Interviewer: Which surface of the target does this nanobody cover?

Designer: It covers a loop on platelet-activating factor acetylhydrolase IB subunit alpha1, the helix that follows it, and a neighbouring, largely hydrophobic patch. The structures are predictions, and every change in binding is computed from them, not measured.

Interviewer: The target sequence is: MSAEASNPAATPTPCEDSQGDGRWMSQHVRFVSECKEREPDVVFVGDSLVQLMHQFGIWRQLFSPLHCLNFGIGGDATQHVLWRLSNGELDNISPKVVVLWVGTNNHGHTAEQIASGIMEIVQLIHNKLPNAHTLVLGVLPRGRMPNPLRQRNAEVNKLVQDALSSLSHASFFNVDPGFVLSDGSISHQDISVHYHSGLRPCFQRALPSAL

The starting nanobody is: QVQLVESGGGLVQAGGSLRLSCAVSGRTSGIETLGWFRQAPGKEREFVATITAKGDLTLYADSVKGRFTISRDTAKNMVFLQMNSLKIEDTALYYCAVEAKNEDTYYGILSYTLYWGQGTQVTVSS

A model of the two together, with the target as the first chain:
């Protein structure tokens, strides 16, 4: 299965080394090494929301007793995740669940491009790990004022949810059921409350045997 | 800090056109969306239009769709509002607004600062 050549969001691409310090590649190399050394039940992959997840109580409460790997890299887009997973971050492991949370950092891409990128990642995970279930988390709305990124992110979620509905090896979970107020503004609730209220029930249903 | 300076307001007859400009300066890293709001006398400030920092996506209030066009010159750090087919009810003080993600990588996705200009008056006469 290959990405459409004209869709940058679905074309495996390493992140540019804009700071000149090799940080992105170094994190990737570390993740590949962890695949050789660990036997995870759950692998998380995505951007800064994944990378920083362990700073909140949800990690300790839900994932500390599980054998988990966290492959979050801040700022990553779908094409960067696709590259990393194509280049070793799924090798030598047999997790029960892969959690994918990516798409909000695809600047300049359309909702259709991003959704196709996410679905390419889902297909890659299934090809490499046919016994794993892929849990795709919805992208969060951005910004406090009405803006087109909220609309784009909502459309990505709709497209991905629809595409996943026909698959037995992947499912969709939207972790933002109530943050947007009736006037379109975002509630000023603590981010950790969002993770606890939205994400915990999903994992309790999806991973009962892994606990 | 981000500074915003609007220009291009004035008096125009109904059915006419006007182009507002907003010069954006200061620390511009992290700017994610730019837009226009307006406030008529005795009314609440209301959304008019927004555009992404890259200029590729736009959103309009229903009351201005098809008449107003937001655009951006990223090289000059400018945002524009082309207002056509102006109506008397478009009379308002028009504000440029910019939304920037805060520098904290985690909370920056969910934490934003709004910056406002001083406003430029648009008056539509019959």
């Amino acid at each position: 299965m290959s990405a459409e050549a004209s869709n940058p969001a679905a074309t495996p691409t390493p992140c540019e080394d804009s700071q000149g310090d090799g940080r992105w590649m170094s994190q990737h190399v570390r993740f590949v090494s962890e695949c050789k050394e660990r036997e995870p039940d759950v692998v998380f992959v995505g951007d800064s929301l994944v990378q920083l997840m362990h700073q909140f109580g949800i990690w300790r409460q839900l994932f500390s007793p599980l054998h988990c790997l966290n492959f979050g890299i801040g700022g990553d887009a779908t094409q960067h995740v696709l590259w990393r997973l194509s280049n070793g971050e799924l090798d030598n492991i047999s997790p029960k669940v892969v959690v994918l949370w990516v798409g909000t950092n695809n600047h300049g891409h359309t909702a259709e491009q991003i959704a196709s990128g996410i679905m390419e990642i889902v297909q890659l995970i299934h090809n490499k790990l046919p016994n794993a279930h892929t849990l795709v988390l919805g992208v969060l709305p951005r910004g406090r004022m009405p803006n087109p990124l909220r609309q784009r992110n909502a459309e990505v979620n709709k497209l991905v949810q629809d595409a996943l509905s026909s698959l037995s090896h992947a499912s969709f979970f939207n972790v933002d059921p109530g943050f947007v107020l009736s006037d379109g503004s975002i509630s000023h609730q603590d981010i950790s409350v969002h993770y606890h209220s939205g994400l915990r029930p999903c994992f309790q249903r999806a991973l009962p045997s892994a606990l | 800090q981000v500074q915003l300076v609007e220009s291009g307001g004035g008096l125009v007859q109904a059915g006419g056109s006007l182009r507002l400009s907003c010069a954006v300066s200061g620390r511009t890293s992290g700017i994610e969306t730019l837009g226009w709001f307006r406030q008529a006398p005795g009314k609440e400030r209301e959304f008019v239009a927004t555009i992404t920092a890259k200029g590729d996506l736009t959103l309009y209030a229903d009351s201005v769709k098809g008449r107003f066009t937001i655009s951006r010159d990223t090289a000059k750090n400018m945002v524009f509002l082309q207002m056509n087919s102006l109506k008397i009810e478009d009379t308002a003080l028009y504000y440029c607004a910019v939304e920037a993600k805060n520098e904290d990588t985690y909370y920056g996705i969910l934490s934003y600062t709004l910056y406002w200009g001083q406003g430029t008056q648009v008056t539509v006469s019959s």

Numbering is sequential along each chain, not by an antibody scheme. What happens with glutamine in place of the binder's Leu57 and aspartate in place of its Ile109?

Designer: Leu57, in CDR2, rests on target Pro148, while Ile109, in CDR3, grazes target Ser48 and Arg142. Predicted binding is about unchanged, so the start remains the running best. Gln57 keeps the proline contact. Asp109 hydrogen-bonds to Ser48 but sits near target Asp47, so repulsion may cancel the gain.

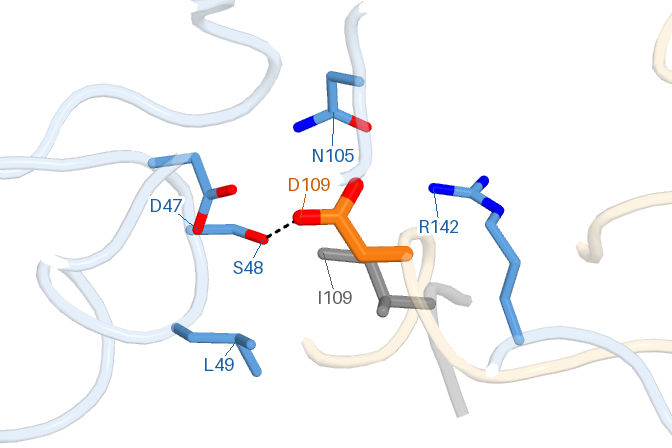
Aspartate (orange) in place of Ile109 (gray), with target residues including Asp47, Ser48 and Arg142 in blue. In every panel, a dashed line is a polar contact in that particular model; the text follows the consensus of the predictions, so the two can differ.

Interviewer: And methionine in place of Tyr107?

Designer: This CDR3 tyrosine lies against target Phe56 and Ile191. The mutation is predicted to be harmless, but is not kept. Methionine holds only Ile191, suggesting that the ring's contact with Phe56 is dispensable.

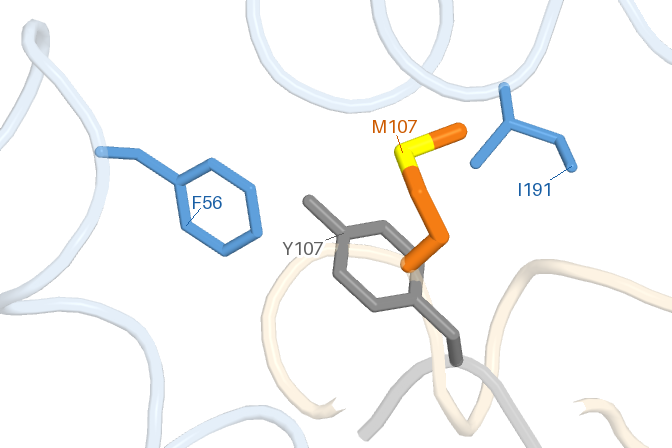
Methionine in place of Tyr107, with target Phe56 and Ile191.

Interviewer: What about aspartate in place of Glu32?

Designer: Glu32, in CDR1, forms a salt bridge with target Arg142 and touches target Leu149. The variant ranks higher and becomes the running best. Aspartate keeps the bridge and gives up the leucine, while binder Tyr112 moves its hydrogen bond from the target's Gly143 backbone to Arg142. A shorter acid may sacrifice less flexibility in forming the bridge.

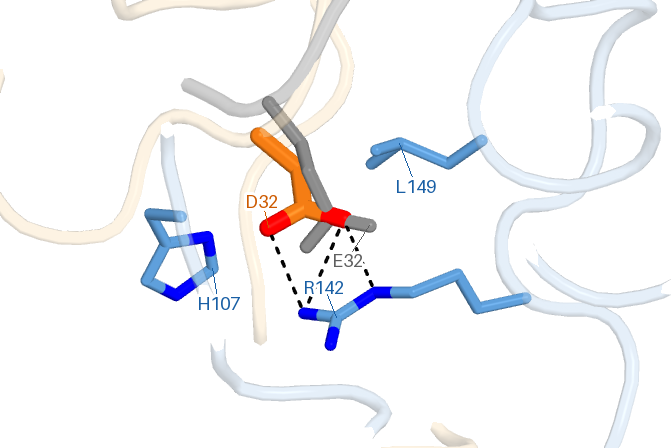
Aspartate in place of Glu32, with target His107, Arg142 and Leu149.

Interviewer: Next door, valine in place of Thr33?

Designer: Thr33 leans on target Asn147. This step ranks about level, and threonine stays. The similarly shaped valine touches both Asn147 and target Met145, so the hydroxyl seems unimportant.

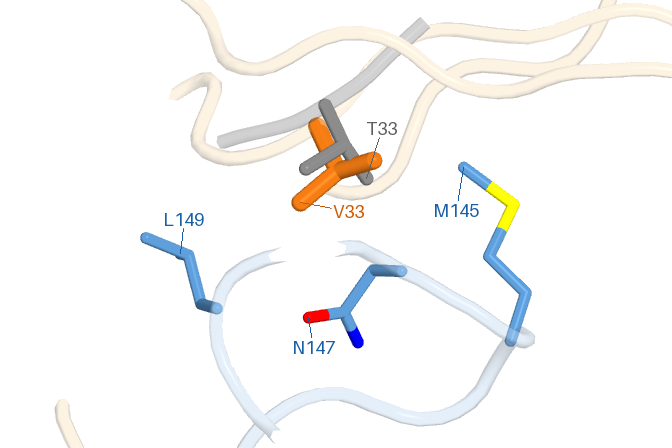
Valine in place of Thr33, with target Met145, Asn147 and Leu149.

Interviewer: How do valine in place of Gly35 and leucine in place of Thr50 fare?

Designer: Gly35, in CDR1, just reaches target Met145. Thr50, in CDR2, sits against that methionine and hydrogen-bonds to the target's Pro146 backbone. The pair scores far below the running best and is dropped. No reliable pose emerges. Added bulk may crowd the target loop, and leucine cannot supply the hydrogen bond, but neither mutation can be singled out.

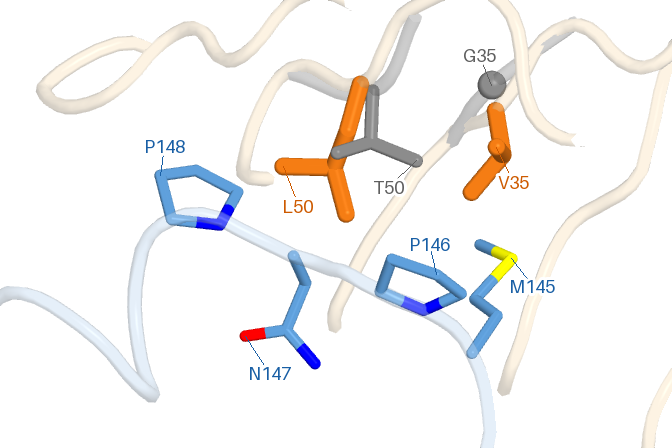
Leucine in place of Thr50 and valine in place of Gly35, laid onto the earlier pose beside target Met145 through Pro148.

Interviewer: Arginine in place of Thr33, with glutamine in place of Leu110?

Designer: Thr33 meets target Asn147, and Leu110, in CDR3, nestles among target Leu49, Leu140 and Ile191. Predicted binding is greatly reduced, so both are discarded. The binder cannot be placed with confidence. Arginine may be too large where valine fits, or polar glutamine may suit the hydrophobic patch poorly.

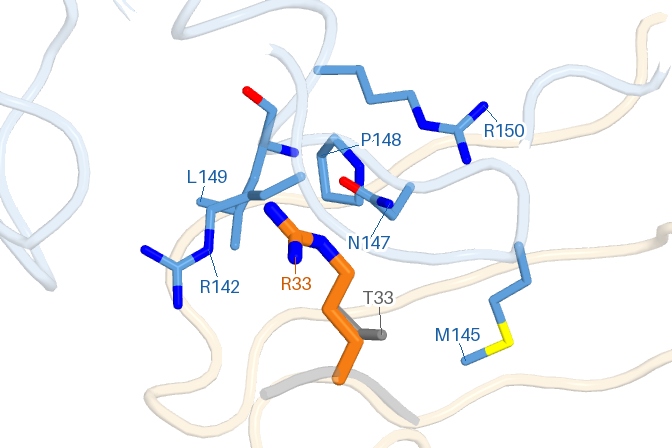
Arginine in place of Thr33, laid onto the earlier pose near target Arg142, Met145 and Asn147.

Interviewer: What does serine in place of Thr105 do?

Designer: This CDR3 threonine has no stable contact with the target. The ranking hardly moves, and the running best stands. Serine makes none either, which probably explains it.

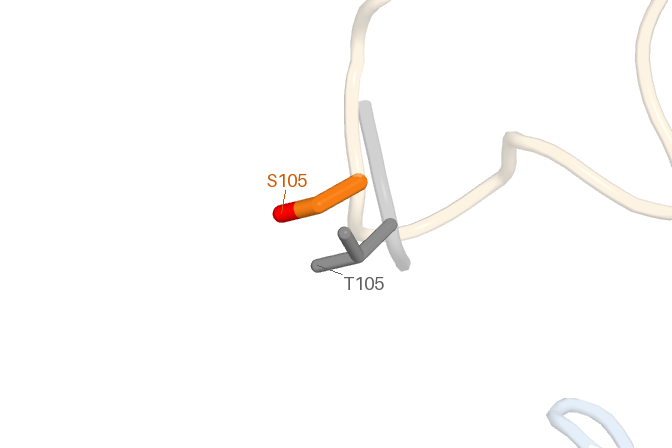
Serine in place of Thr105, with no target residue close enough to draw.

Interviewer: And valine in place of Thr50, plus serine in place of Tyr107?

Designer: Thr50 engages target Met145 and the Pro146 backbone, and Tyr107 covers target Phe56 and Ile191. This step is predicted to be harmful and is not carried forward. Val50 touches target Pro148 but lacks the hydrogen bond, and Ser107 merely brushes target Gln55. Losing the threonine hydroxyl, the bulk at 107, or both could be responsible.

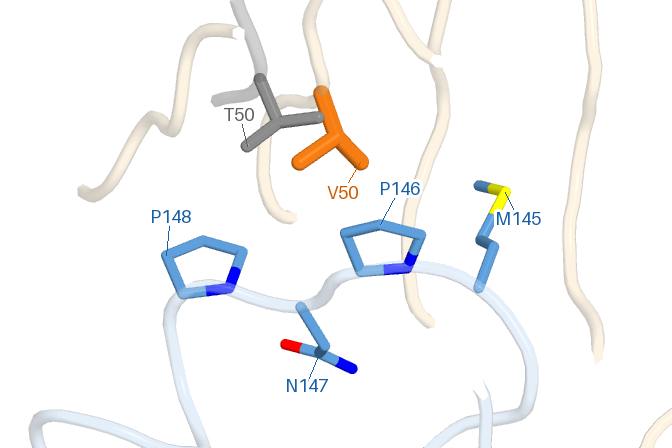
Valine in place of Thr50, with target Met145 through Pro148.

Interviewer: What of valine in place of Ala97 and aspartate in place of Glu99?

Designer: Both are in CDR3. Ala97 skims target Met145, while Glu99 lies along target Gly143, Arg144 and Met145, hydrogen-bonding to the Arg144 backbone. Predicted binding is improved, making this the running best. Val97 now presses against Met145, and Asp99 keeps the old contacts while adding a bond to that methionine's backbone. A closer fit around the methionine is the likely reason, though the credit belongs to the pair.

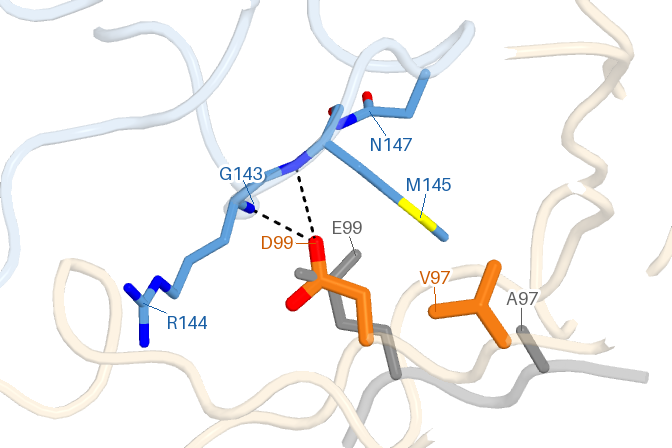
Aspartate in place of Glu99 and valine in place of Ala97, with target Gly143, Arg144, Met145 and Asn147.

Interviewer: Serine in place of Leu59, with asparagine in place of Ile109?

Designer: Leu59, in CDR2, spans target Pro146 through Pro148, and Ile109 now touches target Leu49 and Arg142. The variant scores about even and is set aside. Ser59 retains only Pro148, Asn109 has no lasting contact, and binder Ser111 gains target His188. The contacts do not clearly explain why the losses cost so little.

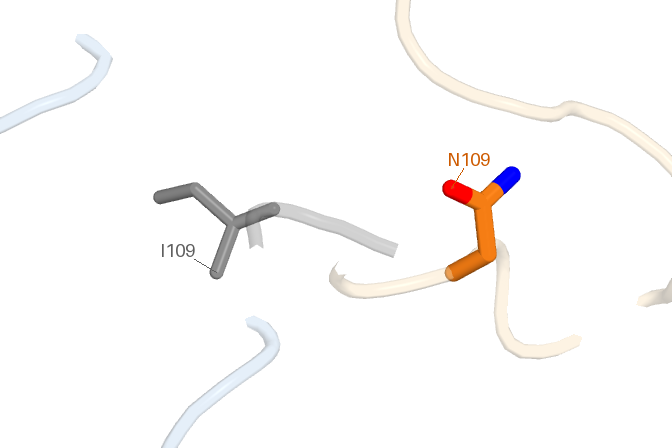
Asparagine in place of Ile109, with the old binder laid onto the new pose and no target residue near enough to draw.

Interviewer: How about serine in place of Asp99 and valine in place of Leu114?

Designer: Asp99 bonds to the backbone of target Arg144 and Met145, and Leu114, also in CDR3, rests on both residues. The pair ranks lower and is dropped. Ser99 touches only Met145, without those bonds, and Val114 only Arg144. The shorter side chains probably loosen the hold on the loop.

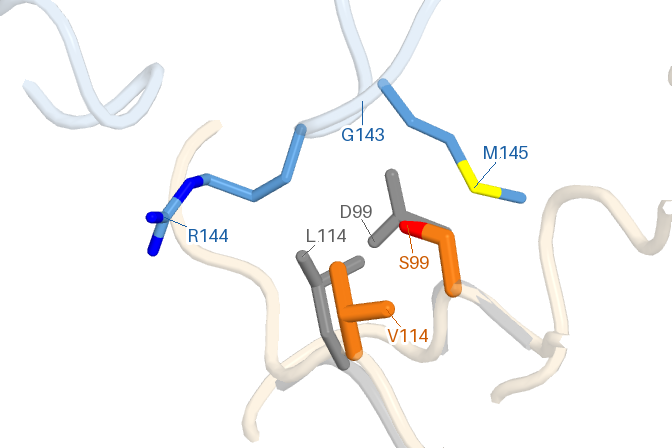
Serine in place of Asp99 and valine in place of Leu114, with target Gly143, Arg144 and Met145.

Interviewer: And asparagine in place of Lys54?

Designer: Lys54, in CDR2, lies against target Gly108. Predicted binding is essentially unchanged, so lysine stays. Asparagine scarcely reaches the glycine, suggesting that this contact contributes little.

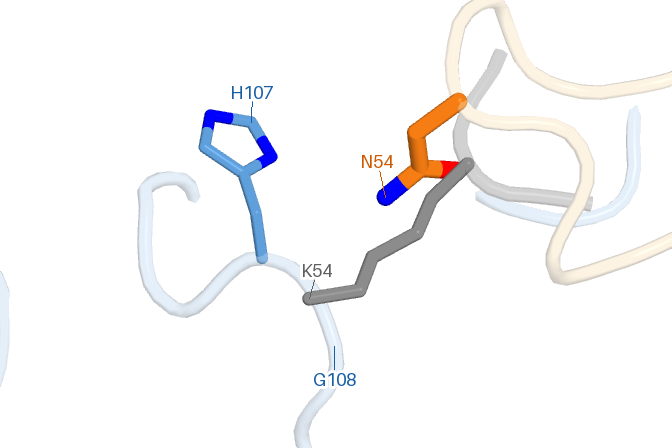
Asparagine in place of Lys54, with target His107 and Gly108.

Interviewer: What follows from glutamate in place of Asp99 and phenylalanine in place of Tyr106?

Designer: Asp99 has its backbone bonds, and Tyr106, in CDR3, currently touches target Gln55. This step scores below the running best, and neither mutation is kept. Glu99 bonds to target Arg144 but not Met145, and Phe106 shifts to target Phe56. That fits a preference for the shorter acid, although the missing tyrosine hydroxyl could also matter.

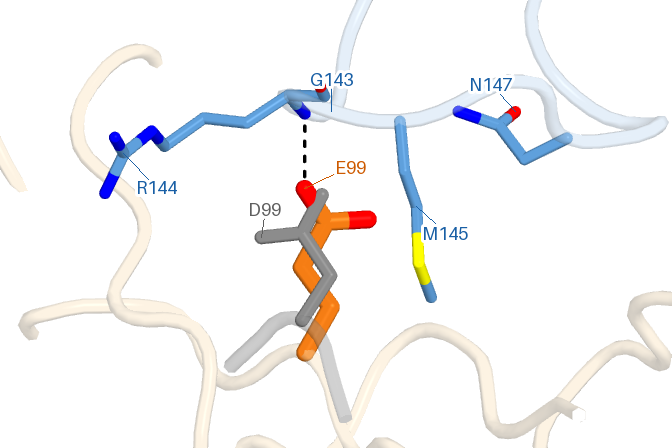
Glutamate in place of Asp99, with target Gly143, Arg144, Met145 and Asn147.

Interviewer: Glutamate in place of Thr58, with aspartate in place of Thr113?

Designer: Thr58, in CDR2, grazes target Pro148, and Thr113, in CDR3, grazes target Arg144. The pair is predicted to be harmless, leaving the running best as it is. Both acids remain at the fringe, with Asp113 forming no salt bridge to the arginine, so nearby charge alone seems insufficient.

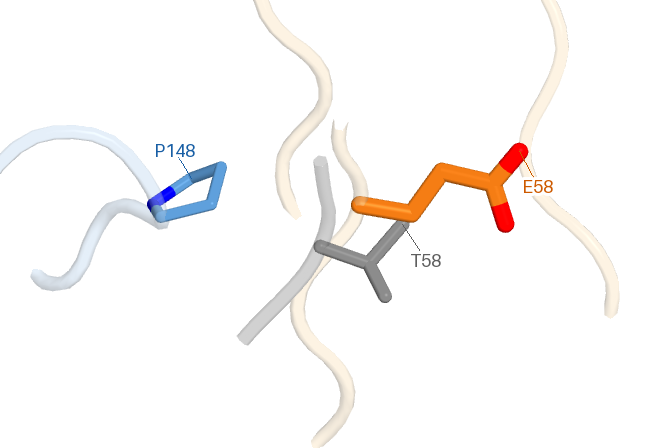
Glutamate in place of Thr58, with target Pro148.

Interviewer: And arginine in place of Ala100, with phenylalanine in place of Tyr112?

Designer: Within CDR3, Ala100 has no consistent target contact, while Tyr112 lies along target Arg142 through Arg144 and hydrogen-bonds to Arg142. The variant scores above the running best and replaces it. Phe112 keeps the packing without the bond, and Arg100 finds no stable target partner.

Elsewhere, binder Asp104 gains a hydrogen bond to target Ser48, binder Ile109 meets target Phe56, and binder Lys101 is no longer near the like charge of Arg142. Binder Leu110, however, loses target Leu49 and Ile191. The benefit may come from CDR3 settling differently, through either mutation or both.

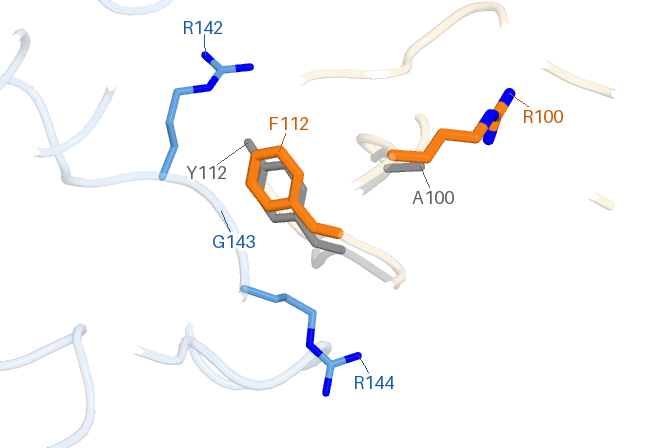
Phenylalanine in place of Tyr112 and arginine in place of Ala100, with target Arg142, Gly143 and Arg144.

Interviewer: Which design is best overall?

Designer: The one carrying Asp32, Val97, Asp99, Arg100 and Phe112. It ranks far higher than the start, with a confidently predicted interface. Its sequence is: QVQLVESGGGLVQAGGSLRLSCAVSGRTSGIDTLGWFRQAPGKEREFVATITAKGDLTLYADSVKGRFTISRDTAKNMVFLQMNSLKIEDTALYYCVVDRKNEDTYYGILSFTLYWGQGTQVTVSS

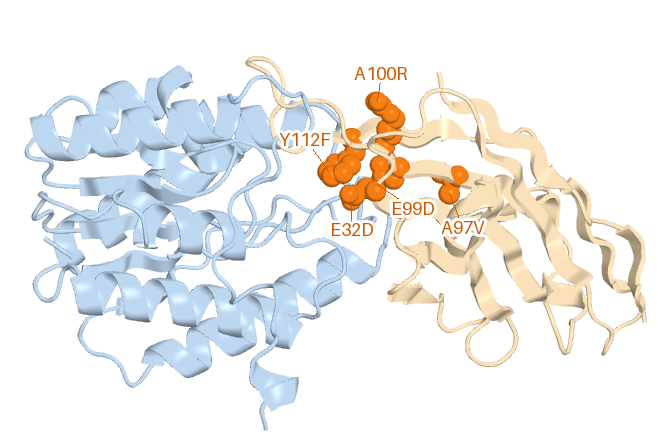
The whole final complex, with the target pale blue, the binder pale orange and the mutated side chains as orange spheres.

Interviewer: So what does this target want from a binder?

Designer: The predictions favor a close fit along target Arg142 through Pro148. That means short acids at binder positions 32 and 99, the first pairing with Arg142 and the second bonding to the Arg144 backbone. Binder Phe37, Val97 and Leu114 give target Met145 hydrophobic surroundings, binder Thr50 offers a hydroxyl to the target's Pro146 backbone, and an aromatic ring at binder position 112 covers the start of that stretch.

They disfavor combinations that enlarge binder positions 35 and 50, remove the hydroxyl at 50 while shrinking 107, trim 99 and 114, or put a long charged residue at 33 with a polar one at 110. Most of these preferences rest on paired mutations, and only the predicted gain from Asp32 is isolated.